A computational series of changes to an antibody Fv against a PrcB C-terminal domain-containing protein

The target is the PrcB C-terminal domain-containing protein from Calderihabitans maritimus, and the sequence used may be one domain of it: MGQVLVGLEKLPAPQAANWVESLHRSAGVFQKKFGGYRVLLIAAGEKPTGGYDVKVEQVSLQEGKKWVVQVVFTEPKPGQMVTQAITYPYEVVAIPDDGHPIEVHKVEGKILEKLRIQEAE
The starting binder is an antibody Fv, with a heavy and a light variable domain: VH: EVKLEESGGGLVQPGGSMKLSCATSGFTFGDYWMDWVRQSPEKGLEWVAEIRNKVYNYATYYAESVKGRFTISRDDSKRRVYLQMNTLRAEDTGIYYCTGQDIEIQGFLYWGQGTLVTVSA VL: DVVMTQTPLSLPVSLGNQASISCRSSQSVQKSSGKSYYHWYLQKPGQSPKLLIYKVSNRASGVPDRFSGSGSGTDFTLKISRVEAEDLGVYFCSQLRTDEVTFGSGTKLEIK

Co-folded model of the target and the binder:
């Protein structure tokens, strides 16, 4: 079973990159299988400016039972200089297709929210 | 049967130190975040400190009133939680509960019986 | 500082009657999905607190359906439709925030 890959340029197959390009403007967490991997697209949707980001903080296999993907959604700070163009922040993760379920957890300080994963075609 | 048993409380002078321990059983310790919550007649319930599980890198959080003075820790192999309390003040007096926090709920699901800490000259 | 104000502080009630307890937070914490991490705990005499209602309106395991929670924003309510002797004790609300957990001052439910 392969290793966890984070980032569009690290994806295991060209078809995965094409899938991300077709879908990344929609807000949500989306999953699709490519080869021996489950690829997650974690998309914030449309933002009014630059300065927004989606960061994967950690990917770990909890107790050998489930994958936990910890994500942080960041916003521009008050007064931060940002581009005045619409953006679509996202991040991608490829996780080995090893039969363990996956959970995506949005982290904001002490607050943790489990995000729904949508199966995509 | 879930059990959380605190120990190490007692009488201590202001400026003194004390270490609380919590022995746990009856649940999968590594799946829980662990917290200390204290109770006094004057202030009611007060959250004190949290230590997360391995998946969350054992991250720690402290109430502002105890930052720099208290240190929470855990030993997963022994299923124990600790609270090192330094530079104790009269306002730290109270019953200290060890708690198990359910991650889905983000609430204190399991509580011990508490151990009394009295800080008095 | 965030303050959780519970009203009333003491609530005498006759068995079988309805009880209503309010909790107000001085500040709301934004949630990414609009969910609120407001919980209710009951501490019966001589016992540790126990989780009663979580995330505003969900009953914890074993909690009877005569308990209900509601609210939004900064105002939250716990109702007991028919008070029984086993319901006596101190009720605490709580709020999860980005850097802390805050509890209300408590409401003592007692027999009239």
């Amino acid at each position: 079973m392969g290793q966890v890959l984070v980032g569009l340029e690290k994806l295991p197959a060209p078809q995965a990159a094409n899938w991300v390009e077709s879908l990344h403007r929609s807000a949500g967490v989306f999953q699709k299988k490519f080869g021996g991997y489950r690829v997650l697209l974690i998309a914030a949707g449309e933002k009014p400016t630059g300065g927004y980001d989606v960061k994967v903080e950690q990917v770990s296999l909890q107790e050998g039972k489930k994958w936990v993907v910890q994500v942080v959604f960041t916003e521009p700070k008050p007064g931060q200089m940002v581009t005045q163009a619409i953006t679509y922040p996202y991040e991608v993760v490829a996780i080995p297709d090893d039969g363990h379920p996956i959970e995506v957890h949005k982290v904001e300080g002490k607050i943790l929210e489990k995000l729904r994963i949508q199966e995509a075609e | 049967e879930v059990k959380l048993e605190e120990s190490g409380g007692g009488l201590v002078q202001p400026g003194g130190s004390m270490k609380l321990s919590c022995a746990t059983s009856g649940f999968t310790f590594g799946d829980y975040w662990m917290d200390w919550v204290r109770q006094s007649p004057e202030k009611g319930l007060e959250w004190v400190a949290e230590i997360r599980n391995k998946v969350y890198n054992y991250a720690t959080y402290y109430a502002e009133s105890v930052k720099g003075r208290f240190t929470i820790s855990r030993d997963d192999s022994k299923r124990r939680v600790y609270l090192q309390m330094n530079t104790l003040r009269a306002e730290d007096t109270g019953i200290y509960y060890c708690t198990g926090q359910d991650i889905e709920i983000q609430g204190f699901l399991y509580w011990g019986q508490g151990t009394l800490v009295t800080v008095s000259a | 500082d965030v303050v959780m104000t519970q009203t009333p502080l003491s609530l005498p009630v006759s068995l079988g009657n309805q009880a209503s307890i309010s909790c107000r937070s001085s500040q709301s914490v934004q949630k990414s999905s609009g969910k609120s991490y407001y919980h209710w705990y009951l501490q019966k005499p001589g016992q540790s607190p126990k989780l009663l209602i979580y995330k505003v309106s969900n009953r914890a395991s074993g909690v009877p359906d005569r308990f209900s929670g509601s609210g939004s924003g900064t105002d939250f309510t716990l109702k007991i439709s028919r008070v029984e002797a086993e319901d006596l004790g101190v009720y605490f609300c709580s709020q999860l925030r980005t850097d802390e957990v805050t509890f209300g001052s408590g409401t003592k439910l007692e027999i009239k």
The structures and the effect of each sequence change are inferred with a structure prediction model; none is measured. Residues are numbered sequentially along each chain as shown.

Step 1 makes the change W33F in the heavy chain, in CDR-H1. In the starting design, which is the first reference, W33 packs against L112, a strand residue of the target. As for the outcome, W33F is predicted to help binding to the target, and it is carried forward as the new reference. F33 still packs on L112. Nearby, heavy R52 is no longer held close to the like charge of target K110, and it gains a hydrogen bond to the backbone of G109. A likely reason is that the smaller aromatic ring keeps the hydrophobic contact while letting its neighbors settle better.

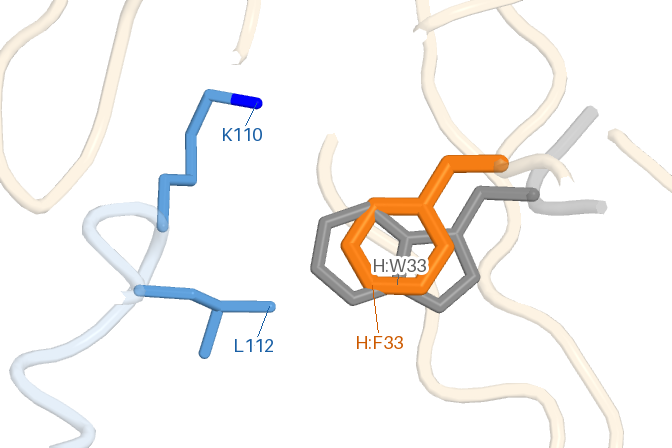
Heavy-chain W33F with target residues K110 and L112; the old side chain is gray, the new one orange and the target blue. The close-ups each come from a single predicted structure, whose polar contacts are dashed; some don't hold up in repeat predictions, and the text doesn't count them.

Step 2 makes the change K31R in the light chain, in CDR-L1. K31 has no lasting contact with the target in the reference. One would expect the K31R variant to bind the target about as tightly as the reference, so the reference stays as it is. R31 does form a modelled salt bridge with target E108, as opposite charges allow. A single added charge pair is perhaps too small a contribution here to shift the prediction.

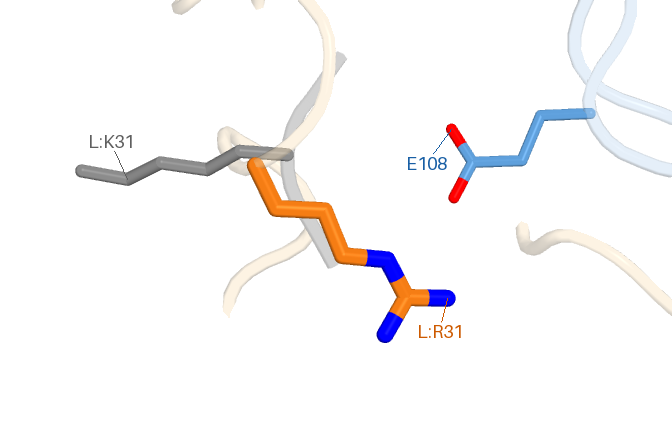
Light-chain K31R with target residue E108.

Step 3 returns to heavy-chain position 33 with the change F33L. In the reference, F33 packs on target L112. The predicted outcome of F33L is no real change in binding to the target, and F33 is kept. L33 makes only slight contact with L112, and light Y37 loses its hydrogen bond to the backbone of L112, while light S32 gains one to K106. Leucine is still hydrophobic, which may be why this position tolerates it despite the thinner contact.

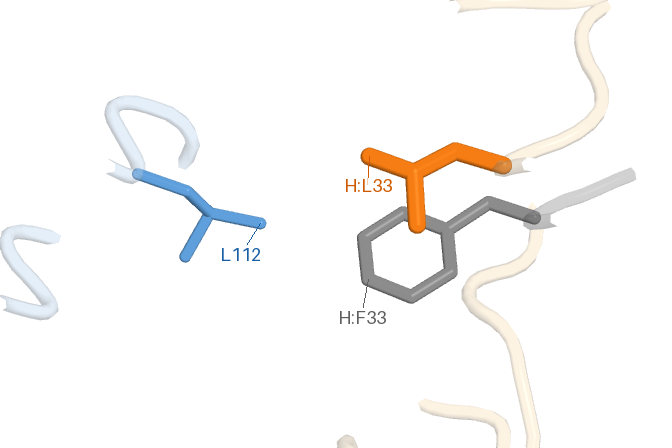
Heavy-chain F33L with target residue L112.

Step 4 combines two changes, Y56L in heavy CDR-H2 and K35R in light CDR-L1. In the reference, Y56 packs on target Q70 and L112 and hydrogen-bonds to H105, while K35 only grazes E113. The model says that the pair greatly weakens the interface with the target, and the reference is unchanged. No reliable placement of the variant emerges, so its new contacts cannot be described. Leucine lacks both the aromatic ring and the hydroxyl of tyrosine, a plausible source of the loss, but the two changes are not separated here. K35R keeps the positive charge.

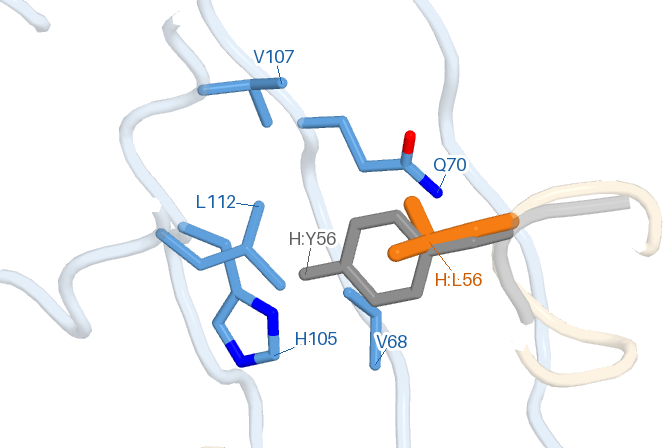
Heavy-chain Y56L, laid onto the earlier design's pose, with target residues V68, Q70, H105, V107 and L112.

Step 5 makes the change E104Y in heavy CDR-H3. In the reference, E104 forms a salt bridge with target K114. Binding to the target under E104Y is predicted to be improved, and Y104 enters the reference. The salt bridge is gone. In its place, Y104 hydrogen-bonds to K66 and E103 and packs on E103 and K114. The likely reason is that tyrosine, with a broad ring and a polar hydroxyl, can engage several neighboring residues where glutamate has one charge pair. The gain comes even though R52 stops packing on L112 and light S32 loses a hydrogen bond to E113.

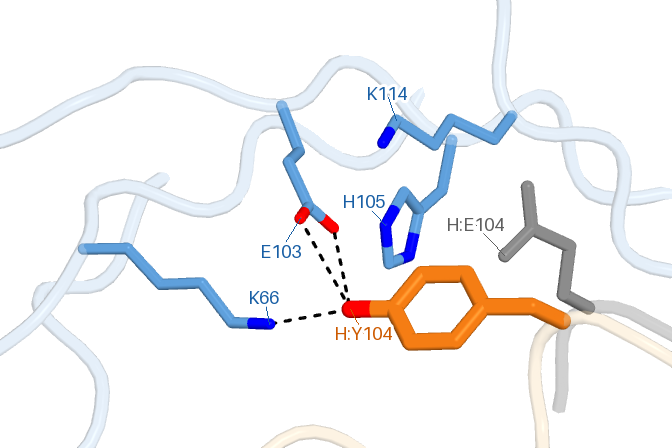
Heavy-chain E104Y with target residues K66, E103, H105 and K114.

Step 6 combines F33P in heavy CDR-H1 with D99V in light CDR-L3. F33 packs on target L112 in the reference, and D99 lies at the fringe of K110. The predicted change in binding for F33P with D99V is a large decrease, so neither is kept. The modelled complex is too uncertain for new contacts to be read. Proline restricts the backbone and has no aromatic ring, which may disturb CDR-H1, while D99V removes a negative charge near a lysine. Which of the two matters more is not resolved.

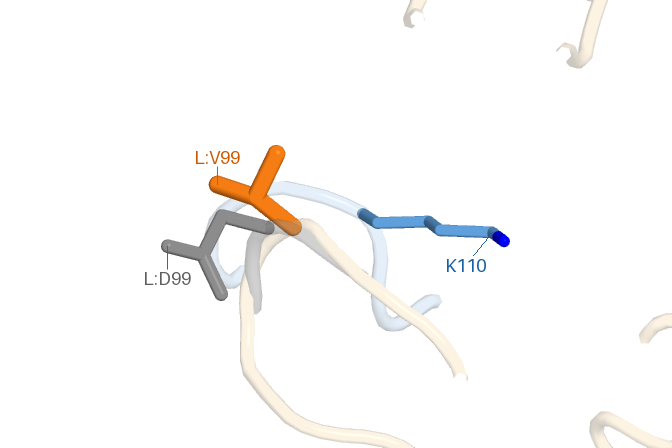
Light-chain D99V with target residue K110.

Step 7 combines V55L in heavy CDR-H2 with S32L in light CDR-L1. In the reference, V55 packs on target Q62 and V68, and its backbone hydrogen-bonds to Q70; S32 has only marginal contact with K106 and E108. Let us take the two together: V55L with S32L is predicted to help binding to the target, and both become part of the reference. L55 keeps the same contacts as V55. L32 now packs on K106, I111, L112 and E113, light Y37 gains a hydrogen bond to E113, and light K55 gains a salt bridge with the same residue. The new contacts cluster around L32, whose larger hydrophobic side chain suits I111 and L112, but the separate share of each change remains unknown.

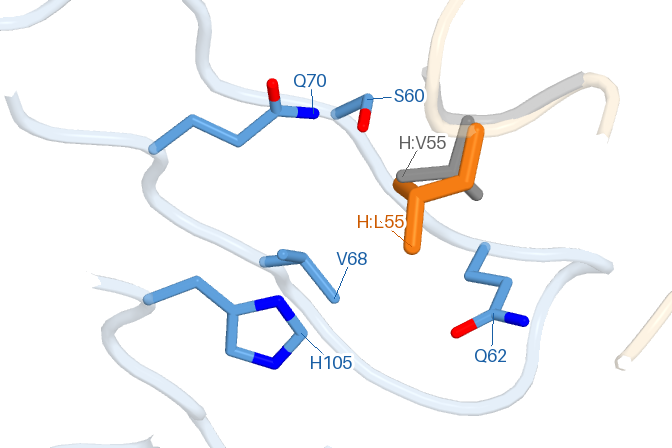
Heavy-chain V55L with target residues S60, Q62, V68, Q70 and H105.

Step 8 combines L55M in heavy CDR-H2 with D99Q in light CDR-L3. In the reference, L55 packs on target Q62 and V68 with a backbone hydrogen bond to Q70, and D99 sits loosely beside K110. One would expect the L55M and D99Q variant to bind the target about as tightly as the reference, which stays in place. M55 reproduces the contacts of L55, and Q99 touches G109 and K110 lightly, though light T98 no longer packs on I111. Methionine and leucine are both flexible and hydrophobic, which fits the small effect.

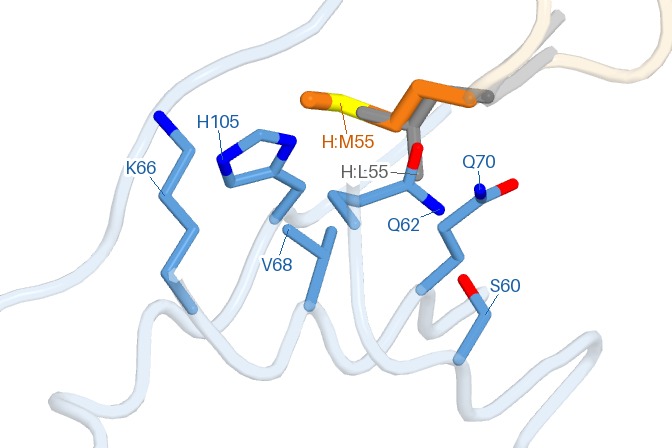
Heavy-chain L55M with target residues S60, Q62, K66, V68, Q70 and H105.

Step 9 combines I103V in heavy CDR-H3 with Y37S in light CDR-L1. In the reference, I103 has only light contact with target H105 and L112. Y37 packs on I111 and hydrogen-bonds to both E113 and the backbone of L112. The predicted outcome of I103V with Y37S is a large loss of binding to the target, and the reference stands. S37 has no lasting contact, and light L32 loses its packing on K106, L112 and E113. Serine is too small to replace the ring of tyrosine, a probable contributor, although I103V is present as well.

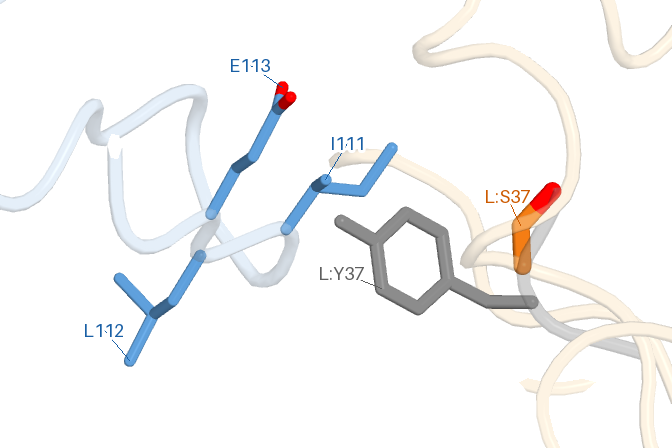
Light-chain Y37S with target residues I111, L112 and E113.

Step 10 makes the change T98P in light CDR-L3. In the reference, T98 packs on target E108 and I111 and shares a backbone-to-backbone hydrogen bond with K110. The model says that T98P weakens the interface with the target, and T98 is retained. P98 keeps all of these contacts in the model, and light S33 even gains a hydrogen bond to E108. The loss appears elsewhere, as light L32 no longer packs on K106, I111 or L112. The rigidity of proline may shift the surrounding loop, but that is only an inference.

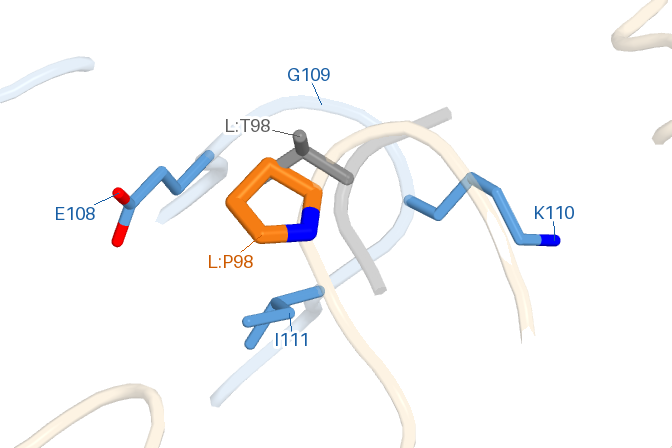
Light-chain T98P with target residues E108, G109, K110 and I111.

Step 11 makes the change S33G in light CDR-L1. S33 makes only peripheral contact with target K106, E113 and L115 in the reference. Binding to the target under S33G is predicted to be impaired, and S33 is retained. G33 is left near K106 alone. The contacts lost are slight and do not fully explain the result; glycine, having no side chain, may also make the loop more flexible.

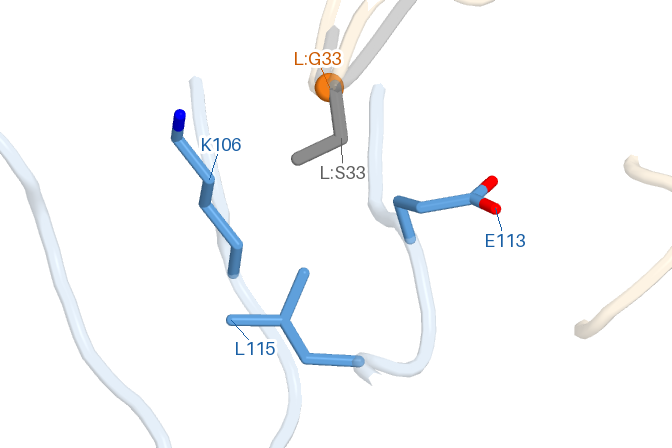
Light-chain S33G with target residues K106, E113 and L115.

Step 12 makes the change Y56T in heavy CDR-H2. In the reference, Y56 packs on target Q70, V107 and L112 and hydrogen-bonds to H105. The predicted change in binding for Y56T is a large decrease, and Y56 stays. Again the model offers no dependable pose from which to read contacts. Threonine retains a hydroxyl but not the aromatic ring, so the hydroxyl alone seems insufficient at this position.

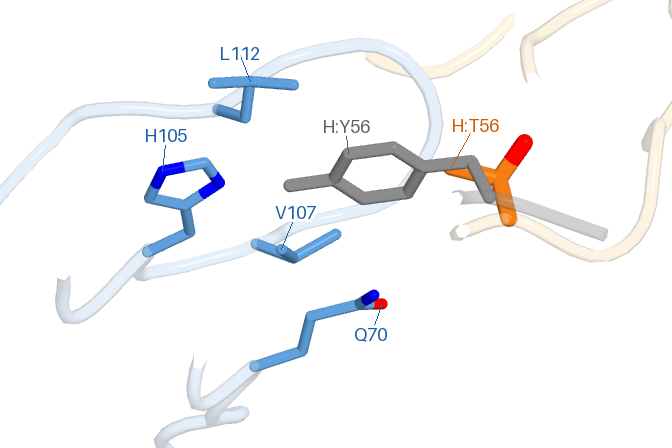
Heavy-chain Y56T, laid onto the earlier design's pose, with target residues Q70, H105, V107 and L112.

Step 13 makes the change Y104N in heavy CDR-H3. In the reference, Y104 hydrogen-bonds to target K66 and E103 and packs on E103 and K114. As for Y104N, it is predicted to hurt binding to the target severely, and Y104 remains in the reference. N104 keeps only a weak contact with K114. Asparagine is polar but short and has no ring, which plausibly accounts for the lost contacts.

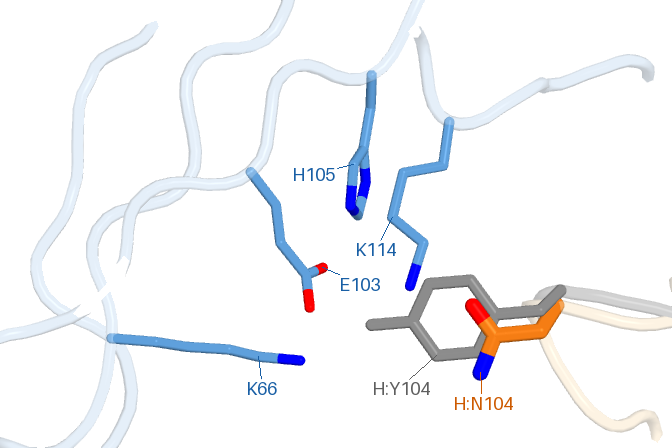
Heavy-chain Y104N with target residues K66, E103, H105 and K114.

Step 14 makes the change I103V in heavy CDR-H3, here without a partner. I103 brushes target H105 and L112 in the reference. One would expect the I103V variant to bind the target more weakly than the reference, so I103 is kept. V103 actually packs on L112 in the model, so the contacts do not explain the result. Since the predicted loss is smaller than that of I103V with Y37S, the loss of Y37 probably adds to the damage in that pair.

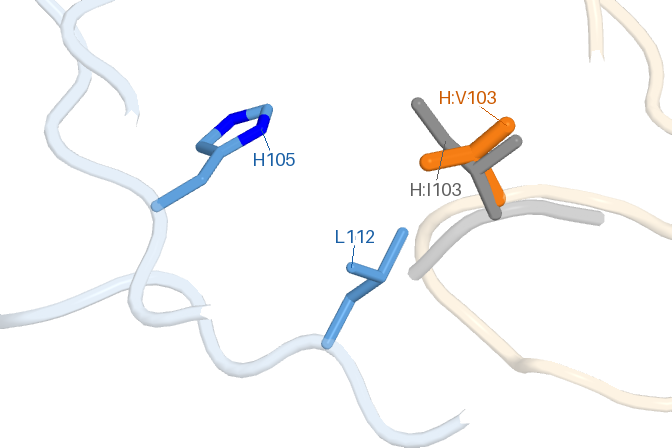
Heavy-chain I103V with target residues H105 and L112.

Step 15 combines Y104N in heavy CDR-H3 with R97E in light CDR-L3. In the reference, Y104 holds K66, E103 and K114 as before, and R97 has minor contact with K110 and I111. The predicted outcome of Y104N with R97E is a large loss of binding to the target, and the reference is unchanged. N104 now hydrogen-bonds to K114, but the contacts with K66 and E103 are gone, and light K35 loses its salt bridge with E113. Y104N alone is also predicted to be far weaker, so it may account for much of the loss; the share of R97E is unknown.

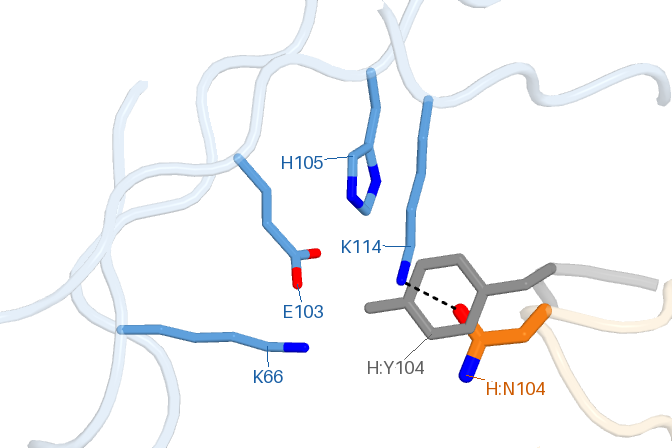
Heavy-chain Y104N with target residues K66, E103, H105 and K114.

The best design overall is the reference from step 7, with W33F, V55L and E104Y in the heavy chain and S32L in the light chain. It is predicted to bind far better than the starting design: VH: EVKLEESGGGLVQPGGSMKLSCATSGFTFGDYFMDWVRQSPEKGLEWVAEIRNKLYNYATYYAESVKGRFTISRDDSKRRVYLQMNTLRAEDTGIYYCTGQDIYIQGFLYWGQGTLVTVSA VL: DVVMTQTPLSLPVSLGNQASISCRSSQSVQKLSGKSYYHWYLQKPGQSPKLLIYKVSNRASGVPDRFSGSGSGTDFTLKISRVEAEDLGVYFCSQLRTDEVTFGSGTKLEIK

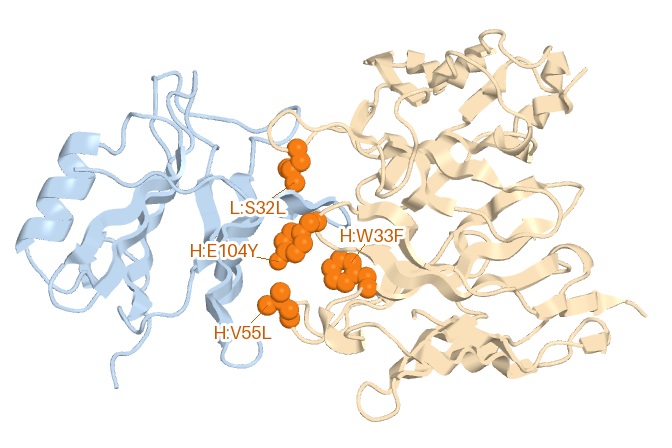
The whole final complex, with the target pale blue, the binder pale orange and the side chains that differ from the start as orange spheres.

Taken together, the predictions favor a binder that covers the hydrophobic I111 and L112 and also answers the charged and polar residues around them. Heavy position 56 calls for tyrosine: neither leucine, tested alongside K35R, nor threonine, tested alone, is an adequate substitute. Heavy position 104 also favors tyrosine, which is predicted to outperform both glutamate and asparagine. Heavy position 33 favors a hydrophobic side chain smaller than tryptophan, with phenylalanine and leucine about equal; proline is best avoided, though its test also included D99V. Heavy position 55 accepts leucine or methionine, and heavy position 103 favors isoleucine over valine for reasons the contacts leave open.

In the light chain, the predictions favor leucine at position 32, although its benefit is not separated from that of V55L. Tyrosine at position 37 is probably worth keeping for its contacts with I111, L112 and E113. S33 and T98 are better left alone than changed to glycine and proline. Around target K110, heavy E50 supplies an opposite charge and heavy W47 and Y61 supply packing; these three are never changed, so their importance is inferred from contacts alone. An added charge pair, as with K31R, is not predicted to help by itself. The main things to avoid are small replacements for the contacting tyrosines and proline or glycine in the loops tested here.